Side-chain replacements in a minibinder against a CopG family transcriptional regulator

The target was a CopG family transcriptional regulator from Acidobacteriota, possibly a single domain of it: MTLSPEQEAQLQRIARRTGRNTETLAQEAIDHLLEHEERFIEAVEKGLASLDRGEFISHQEVKRRIESLLES

The starting binder had 92 residues: SEEELEKVIKILKEIAEEGDGELQEKGEKLIKLLKELYEERGKKVAMEKIRELAEEFLEFSEEVYETQGFRPEMQVAYNFMLALIKVLVENQ

In silico complex, binder last:
Amino acid sequence: MTLSPEQEAQLQRIARRTGRNTETLAQEAIDHLLEHEERFIEAVEKGLASLDRGEFISHQEVKRRIESLLES
Amino acid sequence: SEEELEKVIKILKEIAEEGDGELQEKGEKLIKLLKELYEERGKKVAMEKIRELAEEFLEFSEEVYETQGFRPEMQVAYNFMLALIKVLVENQ
């Protein structure tokens, strides 16, 4: 995996300002992305398990849940 | 996963094909948005784009229910869409 010169320069600037290692900053960014992907996978799997138990949701309930997500 | 995305797309296409031309057009627009935002799910996406996806999905879903009734396979699409919108919003 290769960073662009601009990305490398940005990491170095942040590292200098924060006193942190550029490798650590990059690893934390990757960890954050992977954490979000894991949360997506978990949400899908949880819903599929609920569906396997016959726990159906109505269109109106889906609408309510989506509207709630957009509000927050 | 890509496998789950393709399953949802297949379901939406099959349901749309059982409807009239308006439902088919809604389905095509929805699928295009779904693919785009799925690819961007790990990035910051404008809230207006997330709302557009949600609106298109709910309009499609309402039309399906009103014209075809309860479709058990829509449950898979509901689950996937809820998970996708949640992640997209959380990246804000």
């Amino acid at each position: 995996m290769t960073l662009s010169p601009e990305q490398e320069a940005q990491l170095q600037r942040i590292a200098r300002r924060t006193g942190r290692n550029t490798e650590t900053l990059a690893q934390e960014a990757i960890d954050h992305l992977l954490e979000h992907e894991e949360r997506f996978i978990e949400a899908v799997e949880k819903g599929l398990a609920s569906l396997d138990r016959g726990e159906f949701i109505s269109h109106q309930e889906v609408k309510r849940r989506i509207e709630s997500l957009l509000e927050s | 996963s890509e496998e789950e995305l393709e399953k949802v797309i297949k379901i939406l296409k099959e349901i749309a094909e059982e409807g009239d031309g308006e439902l088919q057009e809604k389905g095509e627009k929805l699928i295009k948005l779904l693919k785009e935002l799925y690819e961007e799910r790990g990035k910051k996406v404008a809230m207006e784009k997330i709302r557009e996806l949600a609106e298109e999905f709910l309009e499609f879903s309402e039309e399906v229910y009103e014209t075809q009734g309860f479709r058990p396979e829509m449950q898979v699409a509901y689950n996937f869409m809820l998970a996708l919108i949640k992640v997209l919003v959380e990246n804000q």

All structures and changes in binding described here were computed, and none was observed experimentally.

1. The binder replacement V87T was predicted to be tolerated, leaving the starting design as the current lead. Threonine resembles valine in shape, which may explain why it rested against target F40 from helix 4 just as valine had.

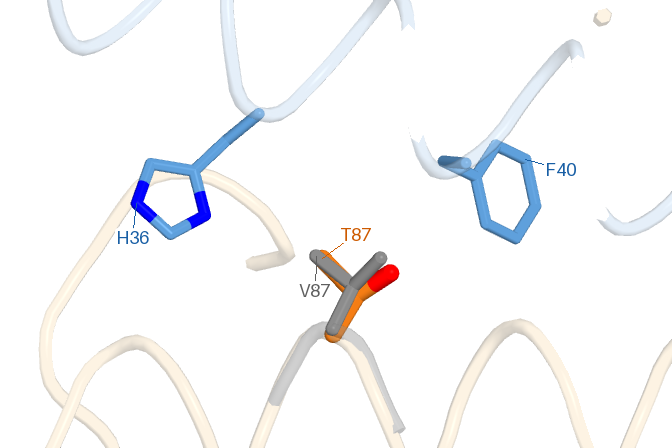
V87T beside target H36 and F40, with the old side chain in gray, the new one in orange and target residues in blue. In every panel, a dashed line is a polar contact in that particular model; some don't hold up in repeat predictions, and the text doesn't count them.

2. L84K, also in helix 4, was predicted to be tolerated and was not adopted. Lysine still lay against target F40, probably through its long hydrocarbon stem. Binder L82 and V87 gained contacts, perhaps offsetting the loss of Y38's contact with target F40 and R41's salt bridge to target E37.

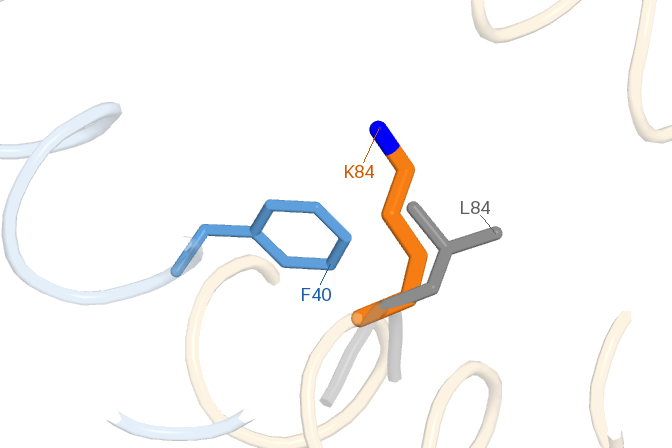
L84K beside target F40.

3. The combination R41Y + A54G + L82I was predicted to be damaging. Loop residue 41 exchanged its salt bridge to target E37 for packing against H36, E37 and F40 and a hydrogen bond to the H36 backbone. Binder I82 kept target R65 and added I66, while position 54 remained peripheral. The lost charge pair, or a glycine loosening helix 3, may have outweighed the gains.

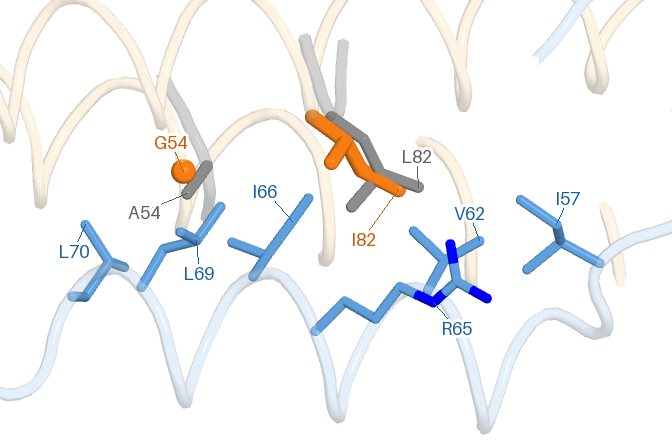
L82I and A54G near target R65, I66 and L70.

4. For F70Y, the prediction was neutral, and the current lead stood. The binder's loop phenylalanine had leaned on target F56, whereas tyrosine only grazed it, and binder Y78 lost target I57. Close packing at this spot therefore seemed dispensable.

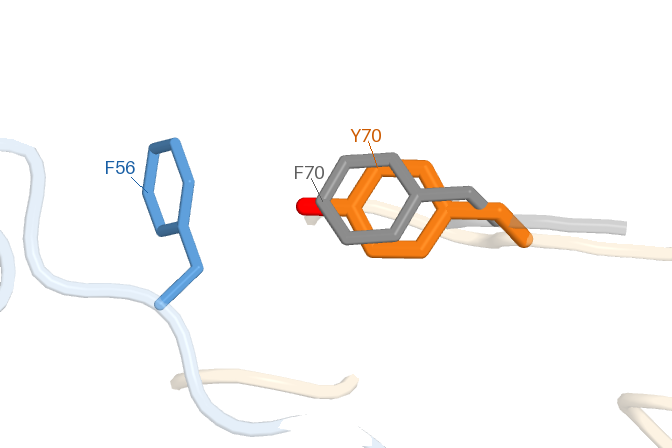
F70Y beside target F56.

5. Y38K + L58N + N79H was predicted to be damaging. Binder H79 formed hydrogen bonds to target S50 and the E55 backbone, but K38 in helix 2 left target F40, and N58 in helix 3 kept target K63 while losing H59 and I66. Binder S61 and E62 also parted from H59. The new polar contacts plausibly could not repay the lost hydrophobic packing.

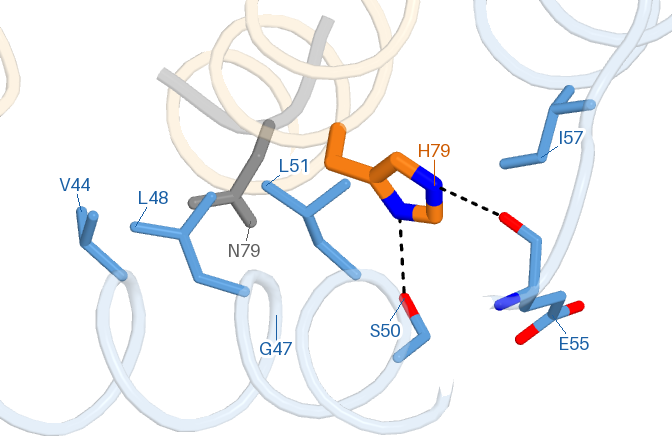
N79H among target V44, G47, S50, L51, E55 and I57.

6. The design carrying Q75W + N79Y + A83I was predicted to suffer severe damage, and it could not be placed reliably on the target. The original helix 4 residues had fitted closely, with Q75 and N79 hydrogen-bonded to the target backbone at I57 and V44, respectively, and A83 against target F40, A43 and V44. Enlarging all three may have overcrowded this face.

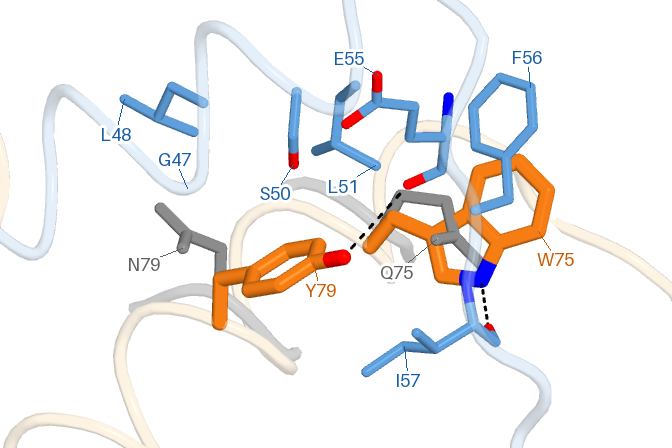
N79Y and Q75W with target G47, L51, F56 and I57.

7. On its own, L84A was predicted to be damaging. Alanine still touched target F40, but binder N79 lost its hydrogen bond to the target V44 backbone. Since lysine had been tolerated here, position 84 appeared to need a substantial hydrocarbon segment, which a methyl group cannot supply.

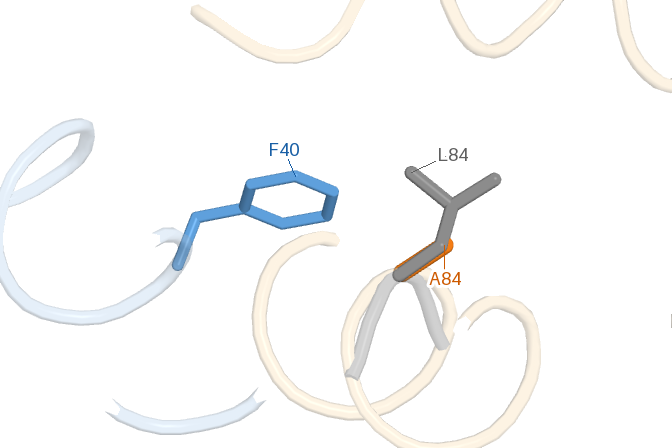
L84A beside target F40.

8. E4N + G42H + E62Q was predicted to be advantageous and became the current lead. The binder's loop glycine had only brushed target L33, whereas histidine settled against L33 and E37 and hydrogen-bonded to E37. In helix 3, Q62 kept its packing with target H59 and added a hydrogen bond to it, while N4 in helix 1 stayed marginal. Either new hydrogen bond could have helped, but the replacements were not tested separately.

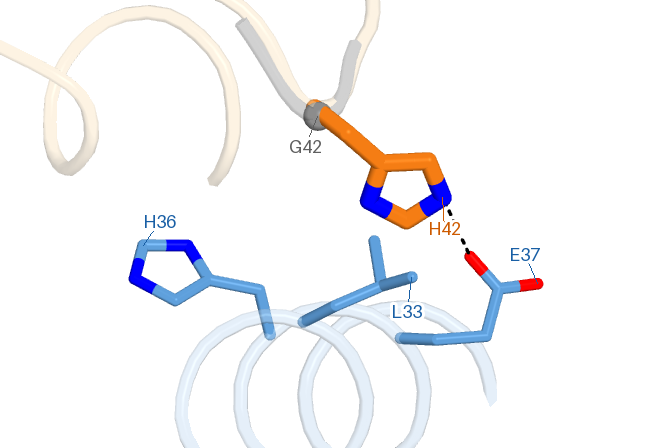
G42H beside target L33, H36 and E37.

9. Y38Q + L82A + E90L was predicted to be highly damaging, with no dependable bound structure. In the current lead, binder Y38 had covered target F40, L82 had met target V62 and R65, and E90 had formed a salt bridge with target R39. Removing an aromatic ring, hydrophobic bulk and a charge together probably weakened too many supports.

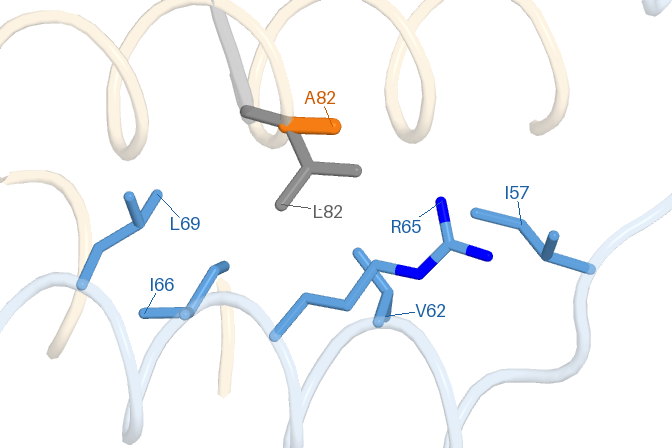
L82A, laid onto the earlier design's pose, near target V62, R65 and I66.

10. The charge reversal K86D in helix 4 was predicted to be tolerated, and the current lead was unchanged. Aspartate touched target L69 as lysine had, although binder L82 lost target V62. The lysine had formed no salt bridge with the target, which may be why its charge mattered little.

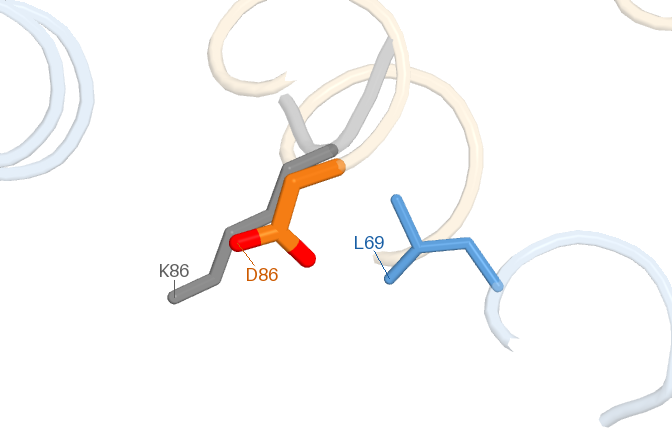
K86D beside target L69.

11. N79V was predicted to be advantageous and was carried forward. Asparagine had touched target G47 and hydrogen-bonded to the V44 backbone. Valine gave up that bond but nestled among target V44, G47, L48 and L51, and binder V76 gained contact with L48. This largely nonpolar patch apparently suited a compact hydrophobic side chain better than an amide, which is costly to remove from water.

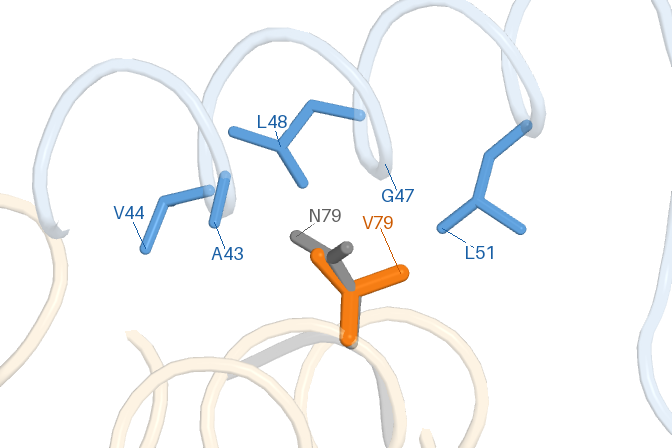
N79V among target V44, G47, L48 and L51.

12. Predictions showed H42N + I50V + V87T to be tolerated, and it was not retained. Binder N42 preserved histidine's hydrogen bonds to target H36 and E37 but packed only against L33, and position 50 stayed at the fringe of target L70. Binder T87 kept target H36 but lost F40, and E90 lost its salt bridge, while F80 gained target V44. These changes seemed either minor or mutually compensating.

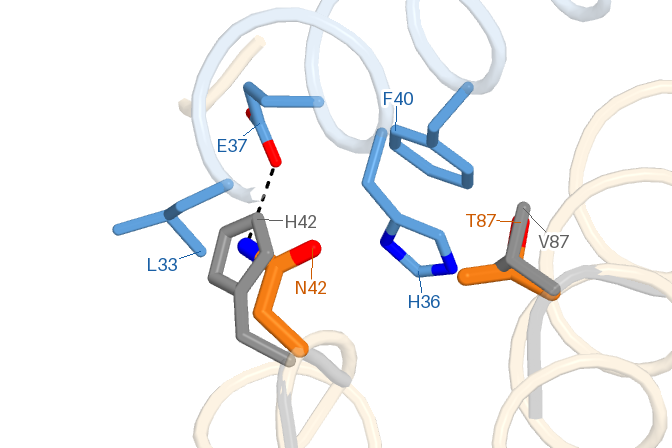
H42N and V87T near target L33, H36, E37 and F40.

13. N4E + F57R + L58I was predicted to be strongly damaging, and its binding arrangement was uncertain. Position 4 merely reverted to the starting residue at the interface edge. In helix 3, however, F57 and L58 had both covered target I66, with L58 also meeting K63. A charged arginine at this hydrophobic site was a likely cause, although the branching of isoleucine could have contributed.

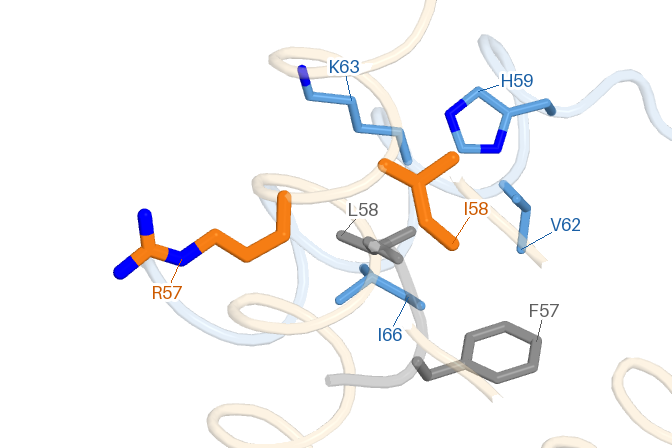
F57R and L58I, laid onto the earlier design's pose, near target H59, V62, K63 and I66.

14. Together, R51K + A83V + K86D were predicted to be advantageous, and this design became the current lead. In helix 3, K51 retained arginine's contact with target L70 and added hydrogen bonds to the backbone of L70 and S72. Binder V83 met target F40, A43 and V44, as alanine had, perhaps filling the space more fully, while D86 made no lasting target contact. Because K86D alone had been neutral, the benefit more likely arose at 51 or 83.

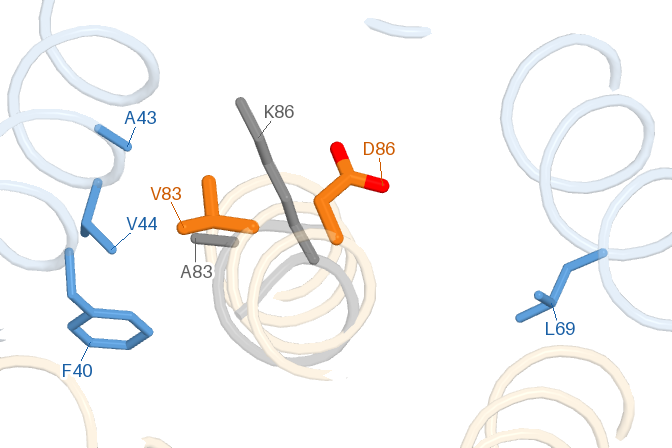
A83V and K86D with target F40, A43, V44 and L69.

15. For H42Y + F80Y + L84E, the predicted effect was damaging. Binder Y42 lost histidine's hydrogen bond to target H36, Y80 lost target V44, and E84 scarcely reached target F40, on which leucine had rested. Binder Y38 and R41 also left F40. Uncovering this ring and placing a carboxylate nearby was a plausible cost, consistent with the earlier replacements at 84.

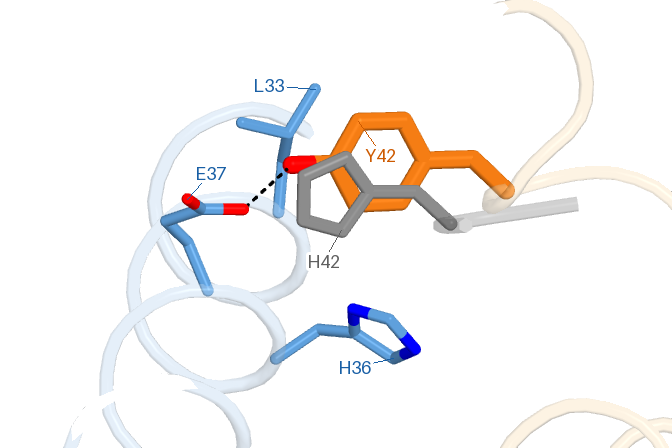
H42Y beside target L33, H36 and E37.

16. Q75Y + F80Y + N91D was predicted to be damaging. Binder Y75 still lay against target L51, F56 and I57 but lacked glutamine's hydrogen bond to the I57 backbone, and binder K51 lost its backbone bonds too. Y80 kept target F40 and V44, and D91 stayed bonded to target H36. The missing hydrogen bonds offered one explanation, though F80Y, shared with the preceding design, could not be excluded.

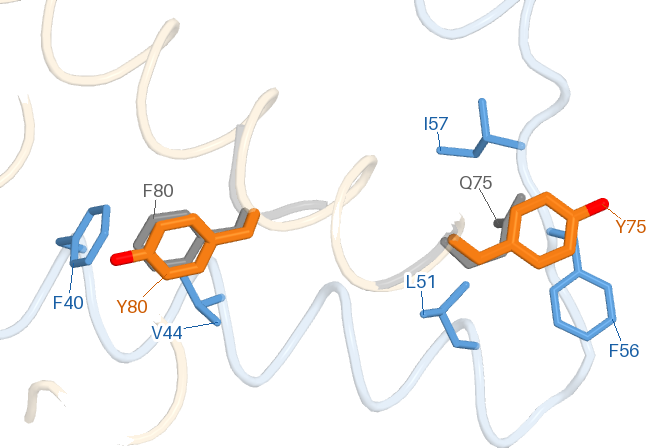
Q75Y and F80Y with target F40, V44, L51, F56 and I57.

Design 14 was the best overall and was predicted to be far more favorable than the start. It carried E4N + G42H + R51K + E62Q + N79V + A83V + K86D.

Its sequence was: SEENLEKVIKILKEIAEEGDGELQEKGEKLIKLLKELYEERHKKVAMEKIKELAEEFLEFSQEVYETQGFRPEMQVAYVFMLVLIDVLVENQ

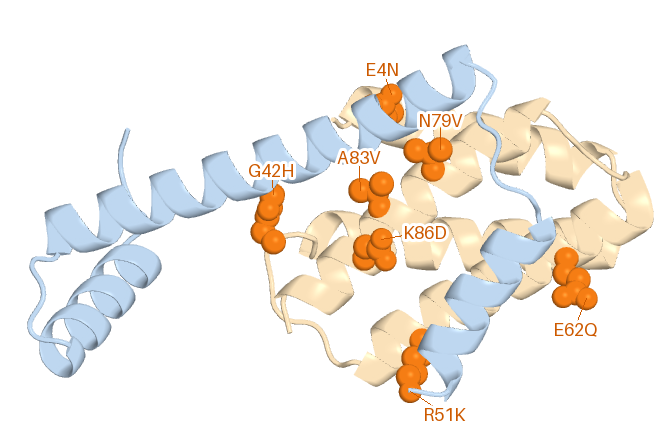
The final complex, with the target in pale blue, the binder in pale orange and side chains that differ from the start as orange spheres.

The predictions favored a hydrophobic binder face along the target's helices. At its center, compact nonpolar side chains suited binder position 79, against target G47, L48 and L51, and position 83, against F40, A43 and V44, although only the benefit of V79 was isolated. Binder Y38, F80, L84 and V87 surrounded target F40, with position 84 apparently needing a long hydrocarbon segment. Binder F57 and L58 supplied nonpolar cover for target I66.

Around this face, the favored designs placed polar side chains at binder Q75 and K51 to reach the target backbone, R41 and H42 to engage target E37 and H36, and Q62 to meet target H59. Positions 70, 86 and 87 accepted the replacements tried. The predictions argued against alanine at 84 and, less certainly because the replacements came in groups, against enlarging 75, 79 and 83 together, putting charged or amide side chains at 38, 57 or 58, or exchanging the polar residues at 41, 42 or 75 for tyrosine.